Editing a nanobody against UPF0235 protein FHP06_08210

The binder, a nanobody, covers a mostly helical surface of UPF0235 protein FHP06_08210 from Actinomycetota, along with the loop that ends the target chain. All structures and outcomes here are computed, and none has been confirmed by experiment.

Target sequence: MRVTIRVRPGARKPEVGGTHDGALVVKVAAVPEGGRATQAALVALAEALGVPRRDVTLVTGMTSRTKIVEIPEESAPVYEALTHLP

Starting binder: QVQLQESGGGLVQAGGSLRLSCAASGTISGVFLWGWYRQAPGKERELVAGITRNGGTFYADSVKGRFTISRDNAKNTVYLQMNSLKPEDTAVYYCAVLKRASSSSSYAKIYWGQGTQVTVSS

Structure prediction before any mutation:
Amino acid sequence: MRVTIRVRPGARKPEVGGTHDGALVVKVAAVPEGGRATQAALVALAEALGVPRRDVTLVTGMTSRTKIVEIPEESAPVYEALTHLP
Amino acid sequence: QVQLQESGGGLVQAGGSLRLSCAASGTISGVFLWGWYRQAPGKERELVAGITRNGGTFYADSVKGRFTISRDNAKNTVYLQMNSLKPEDTAVYYCAVLKRASSSSSYAKIYWGQGTQVTVSS
Repeated sequence: MRVTIRVRPGARKPEVGGTHDGALVVKVAAVPEGGRATQAALVALAEALGVPRRDVTLVTGMTSRTKIVEIPEESAPVYEALTHLP
Repeated sequence: QVQLQESGGGLVQAGGSLRLSCAASGTISGVFLWGWYRQAPGKERELVAGITRNGGTFYADSVKGRFTISRDNAKNTVYLQMNSLKPEDTAVYYCAVLKRASSSSSYAKIYWGQGTQVTVSS
């Protein structure tokens, strides 16, 4: 399934939860250069969903804070719950 | 590692009330979210209500104002009070918890109860 995420680089620690304009917020410690924030966001999302990193793939938004990501259908219950976190 | 047992389901007339309970046993350290999901025949399982470790609650729009989630930490039990029930609320209701696998892992795991049937007749 495809979901929209909003990446926030430069956070003190990785954190996944809540929404910004309907996009799941993914906070990462990595800086926003060299694709580091993107890769860190996909890792953090996979960890928060409890799925293998290889099952989380970028669809669009390599250079955008707002990204479309492919995740396993089986993770939908966890994804939905994460969107409601404060 | 965590076992969840739902109870309190049954048959009720529209406009009636039911209270679901979910008793947790096993290792509950690391649980950060307790939830109720439901699945009607031929439909996908949907989140109904949840409560966070800090006590924050949230609800699906379809149940907001009618359902109330609560937690009794002394009993490791989560409740769903369902008021003003409608035929559309007919489903199997599942208790769930999201737990981190260990303090050194950020991996979330979801644990499911076996479900309790709720049937709302007109």

Numbering is sequential along each chain, with no antibody scheme applied. Edited positions always belong to the binder, and each trial is made on the best design so far, called the baseline.

Trial 1 changes S to G at position 106 and Y to E at position 107, both in CDR3. S106 hydrogen bonds to the target's E47, and Y107 packs against it. Introduced into this binder, the pair is predicted to be about neutral and is not kept. G106 makes a backbone hydrogen bond with target A48, E107 still lies against E47, and binder F32 picks up target L82, so gains may offset losses.

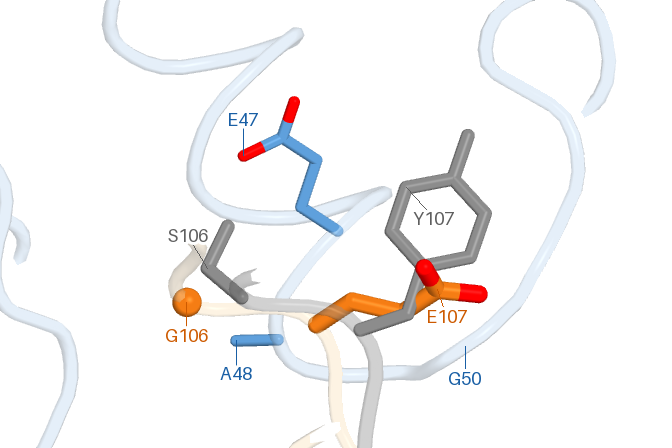
S to G at 106 and Y to E at 107 near E47, A48 and G50, with old side chains gray, new ones orange and target residues blue. Throughout, dashed lines are the polar contacts of just the one model drawn; a bond that most other predictions lack is treated as absent in the text.

For trial 2, consider S to D at position 106 with I to D at position 110, where isoleucine rests on target V78. The pair is predicted to hurt binding badly, and the binder has no reliable placement. Repulsion from target E47 or a charge against nonpolar V78 could be responsible.

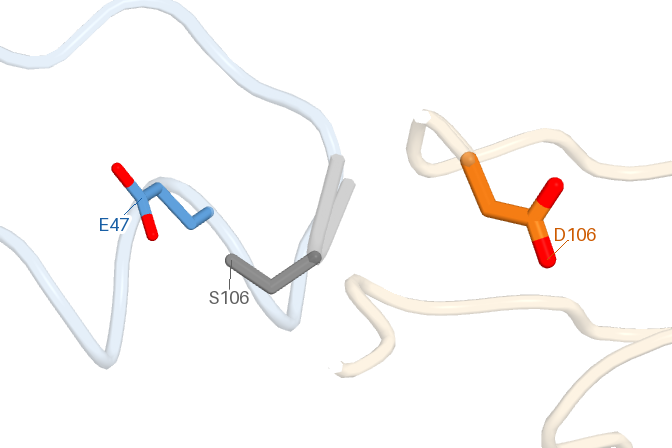
S to D at 106 near target E47, overlaid on the baseline pose.

Trial 3 changes F to I at position 58, a CDR2 residue that packs against target H84. With this edit, the complex is expected to be less stable. The pose becomes uncertain, perhaps because a branched side chain cannot replace a flat ring against histidine.

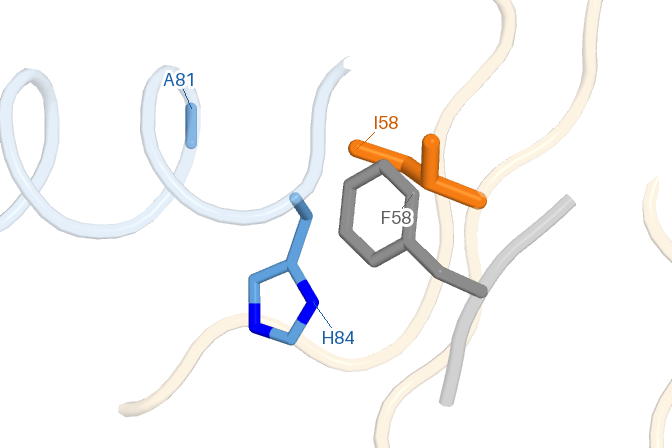
F to I at 58 near target A81 and H84.

Trial 4 replaces the same ring with a flexible chain, F to M at position 58. This is expected to weaken binding. No dependable pose emerges, which suggests that nonpolar character alone is not enough beside target H84.

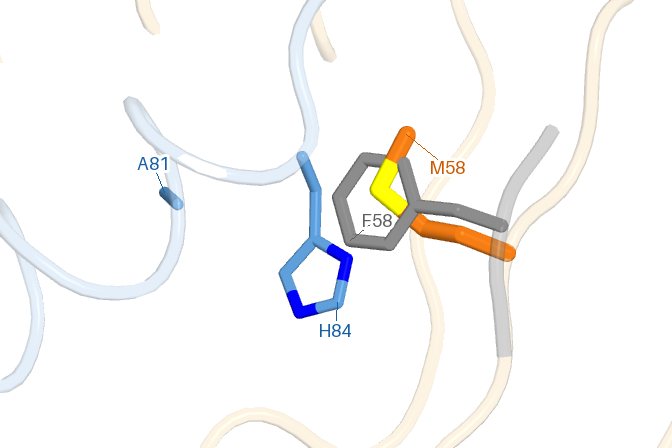
F to M at 58 near target A81 and H84.

Trial 5 combines F to M at position 58 with S to Q at position 106, altering the partners of target H84 and E47. The combination is a predicted setback, again without a trustworthy pose. Methionine alone fares similarly, so we learn little about glutamine.

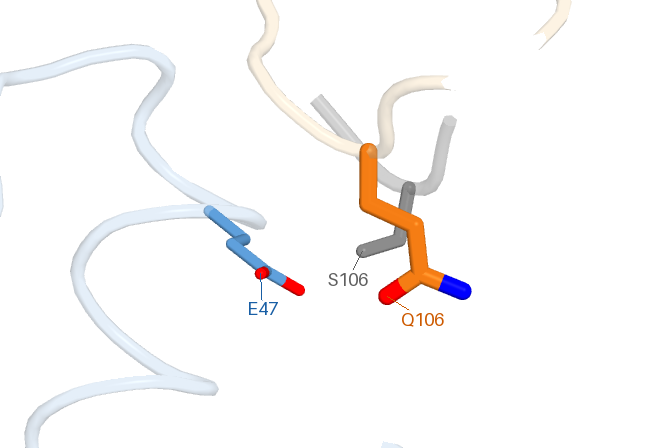
S to Q at 106 near target E47.

Trial 6 brings F to T at position 58, putting a small polar residue where the ring meets target H84. It hurts predicted binding and leaves the placement unresolved. Threonine probably covers too little of the histidine.

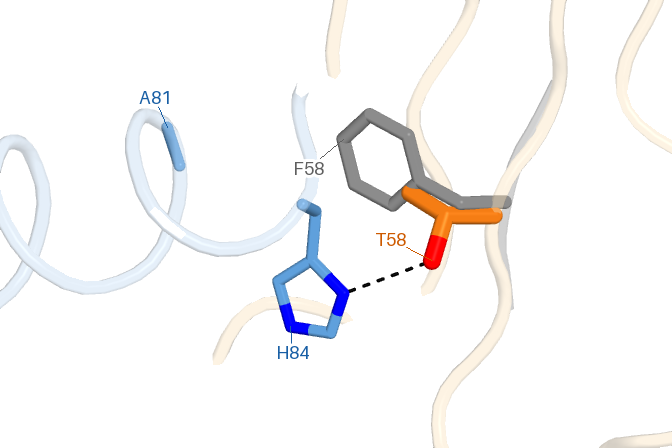
F to T at 58 near target A81 and H84.

Trial 7 changes L to I at position 98 and I to G at position 110. In CDR3, L98 grazes target V78 and A81, while I110 packs on V78. The modelled complex is much less stable, with no settled pose. Glycine may strip cover from V78 and loosen the loop, though the two effects cannot be separated.

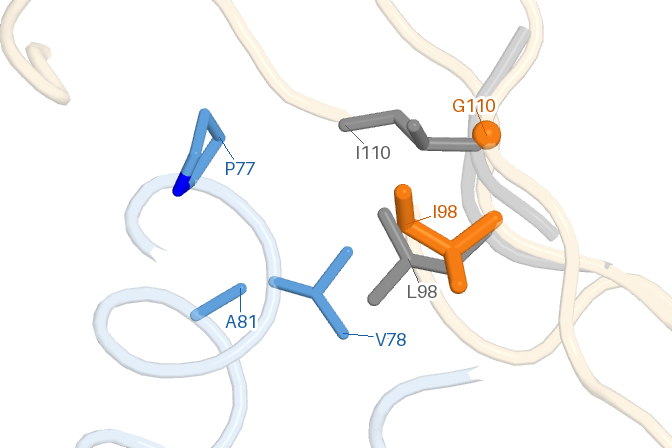
L to I at 98 and I to G at 110 near target P77, V78 and A81, overlaid on the baseline pose.

Trial 8 makes F to L at position 32 and F to L at position 58. F32, in CDR1, only brushes target L85, while F58 rests on H84. The pair is expected to weaken binding. The pose is uncertain, as with the earlier replacements at 58, making that ring's loss the likelier cause.

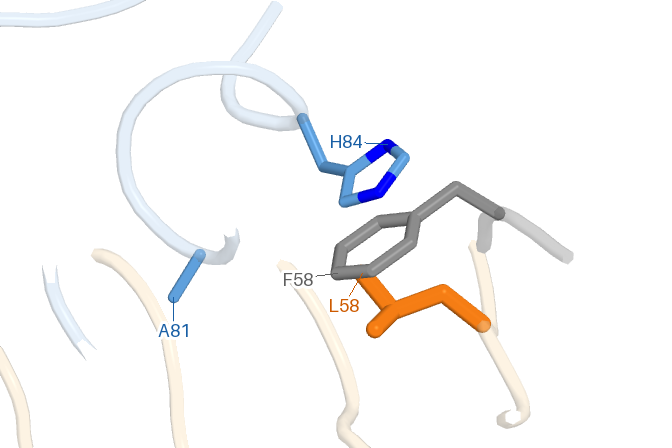
F to L at 58 near target A81 and H84.

Trial 9 introduces L to K at position 33 and Y to D at position 107, whose current residues pack on target A81 and E47 respectively. Together they are a large predicted setback, and no convincing pose remains. Lysine may be poorly accommodated against nonpolar A81, or aspartate may repel E47.

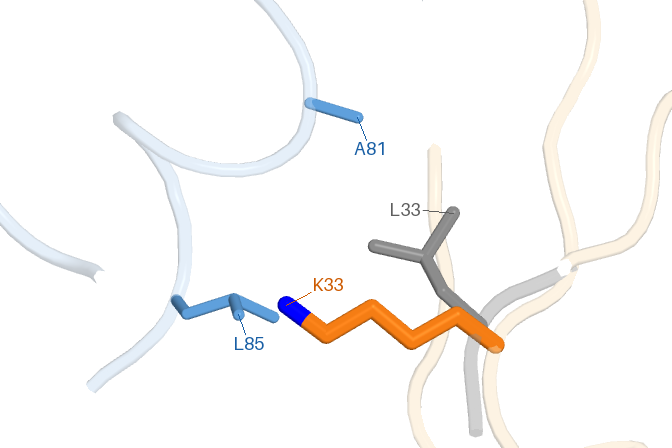
L to K at 33 near target A81 and L85, overlaid on the baseline pose.

Trial 10 turns to A to Y at position 108, where the CDR3 alanine makes a backbone hydrogen bond with target E47. The edit helps predicted binding greatly and enters the baseline. Y108 bonds to the backbone of target A48 instead and packs against A48, L82 and L85. Binder T52 and N54 now reach target P86, and binder L98 settles on A81. The ring probably fills a nonpolar patch that alanine leaves open.

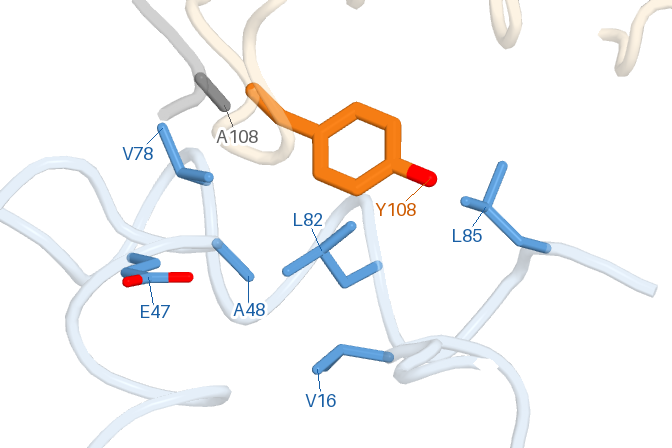
A to Y at 108 near target V16, E47, A48, V78, L82 and L85.

Trial 11 changes N to A at position 54, a CDR2 residue now lying against target P86. With this edit, the complex should be less stable, according to the prediction. A54 has no lasting target contact, and binder T52 also leaves P86, so the shorter side chain seems to loosen this edge of the interface.

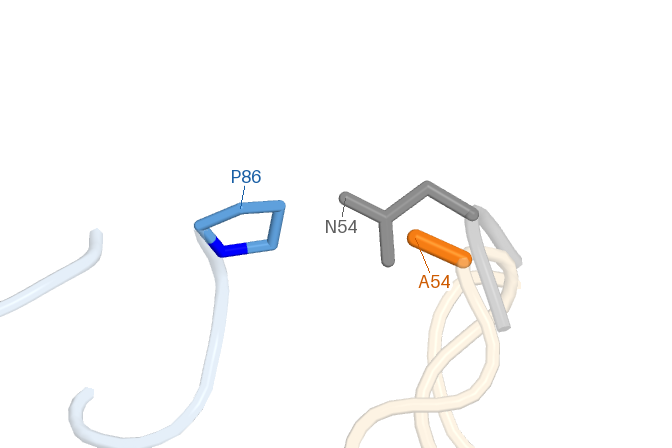
N to A at 54 near target P86.

Trial 12 makes Y to R at position 108, replacing the ring that rests on target A48, L82 and L85. This is expected to weaken binding sharply. R108 forms a salt bridge with target E15, hydrogen bonds to the V16 backbone and still touches L85. Binder L98 trades target A81 for L82, while binder N54 loses P86 and I110 loses P77. The new polar bonds apparently cannot repay the lost packing.

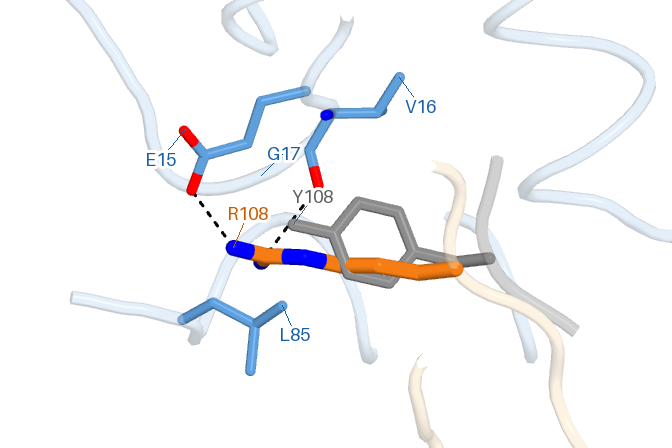
Y to R at 108 near target E15, V16, G17 and L85, with the old binder overlaid on the new pose.

Trial 13 changes I to L at position 28, a CDR1 residue with no steady target contact. The edit is a predicted improvement and joins the baseline. Leucine makes no steady contact either, so the contacts do not explain the gain.

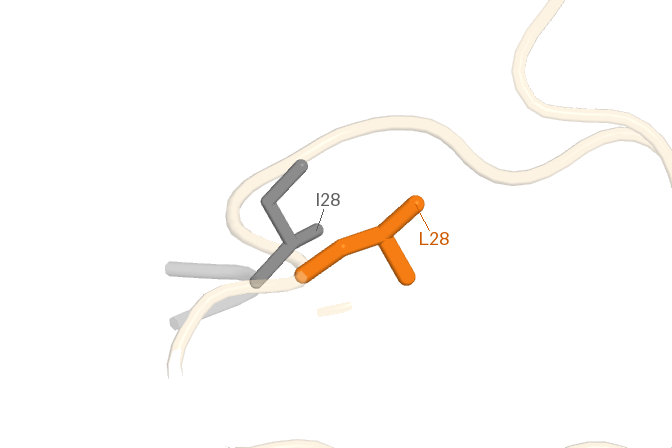
I to L at 28, with no target residue close enough to draw.

Trial 14 brings F to V at position 58, where the ring still lies against target H84. It hurts predicted binding severely, and the placement becomes unreliable. Even with Y108 present, the binder appears to need a broad, flat side chain here.

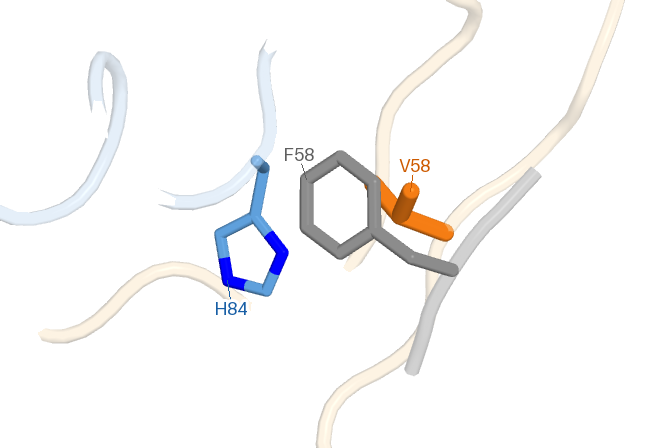
F to V at 58 near target H84.

Trial 15 pairs T to R at position 52 with Y to S at position 107. In this baseline, T52 packs on target P86 and Y107 on target G50. With both edits, the complex is predicted to be more stable, and both are carried forward. R52 lies against target H84 and hydrogen bonds to its backbone, while S107 bonds to the backbone of target E47. Binder F32 and N54 lose their packing on L85 and P86. The new bonds may outweigh those losses, but neither edit can be credited alone.

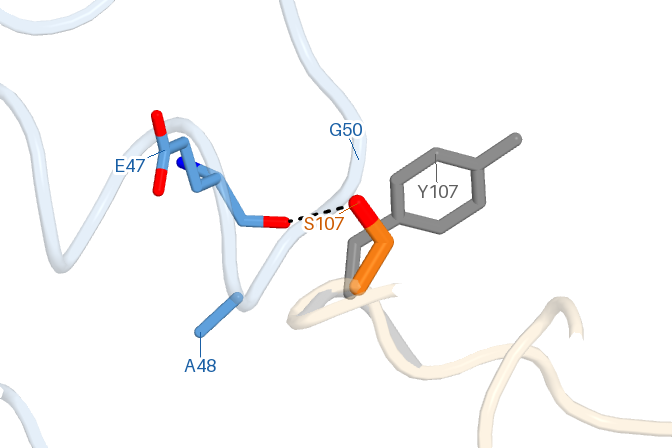
Y to S at 107 near target E47, A48 and G50.

Trial 16 makes F to L at position 32 by itself, where the ring skims target L85. It is expected to leave binding about as is, and the baseline stands. Leucine makes the same marginal contact, which supports position 58 as the source of the loss in trial 8.

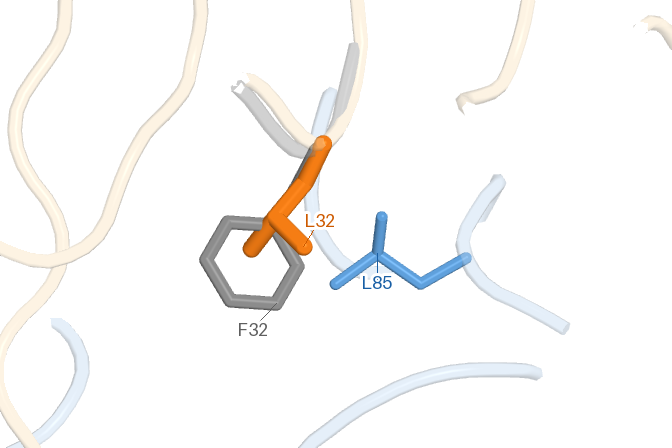
F to L at 32 near target L85.

Trial 17 changes R to P at position 52, replacing the arginine that packs on target H84 and bonds to its backbone. The change is roughly neutral in the prediction and is not kept. P52 only grazes H84 and P86. Binder F32 regains target L85, while binder L33 and L47 lose A81 and H84 respectively. The arginine's hydrogen bond therefore seems dispensable.

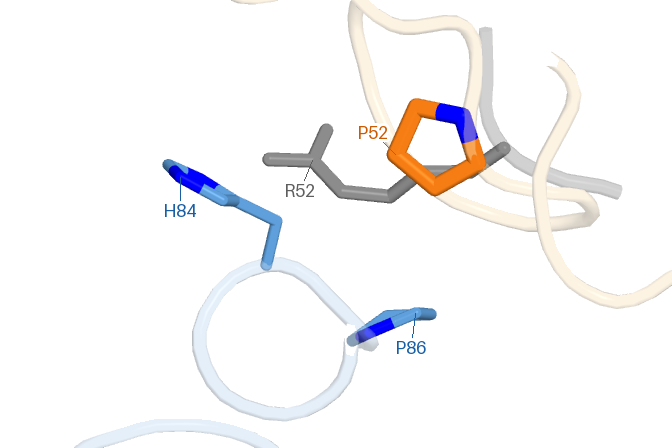
R to P at 52 near target H84 and P86.

Trial 18 combines Y to A at position 108 with I to V at position 110. Y108 covers target A48, L82 and L85, and I110 covers P77 and V78. The pair greatly hurts predicted binding. A108 makes backbone bonds with E47 and A48 but loses the ring's packing, and V110 keeps only V78. Among other shifts, binder L47 and R52 lose their packing on target H84. Given trial 10, losing tyrosine is probably the main cost, though valine may contribute.

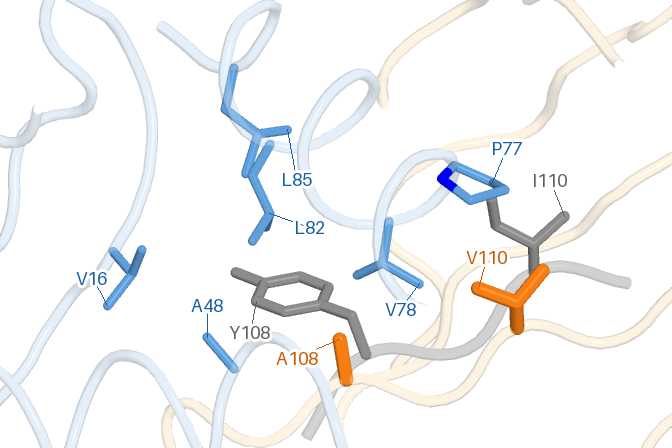
Y to A at 108 and I to V at 110 near target V16, A48, P77, V78, L82 and L85.

The best design overall comes from trial 15 and carries I to L at position 28, T to R at position 52, Y to S at position 107 and A to Y at position 108. Its modelled interface is confident, and it is predicted to bind far better than the starting binder.

Final binder: QVQLQESGGGLVQAGGSLRLSCAASGTLSGVFLWGWYRQAPGKERELVAGIRRNGGTFYADSVKGRFTISRDNAKNTVYLQMNSLKPEDTAVYYCAVLKRASSSSSSYKIYWGQGTQVTVSS

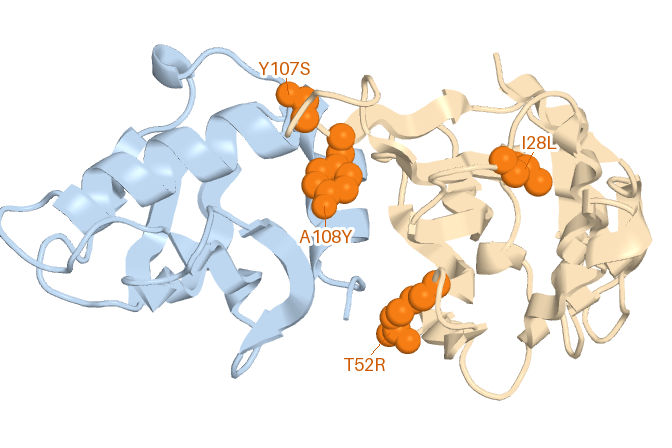
The final complex, with the target pale blue, the binder pale orange and side chains that differ from the start as orange spheres.

The predictions favor two aromatic anchors on the binder: tyrosine at 108 against target A48, L82 and L85, and phenylalanine at 58 against target H84. Between and around them, binder L33, L98 and I110 supply nonpolar cover for target P77, V78 and A81, although edits to these three come only in pairs. The untested framework residues Y37 and W112 also pack on target P77, and L47 rests on E80 and H84. Serines at 106 and 107 suit target E47 by offering hydrogen bonds, though other residues appear tolerable there. Leucine is favored at 28 and asparagine over alanine at 54, while positions 32 and 52 accept some variation.

The predictions argue against giving up either aromatic anchor, even for a salt bridge at 108, and they suggest avoiding charged or smaller side chains where the binder covers the target's nonpolar helix face.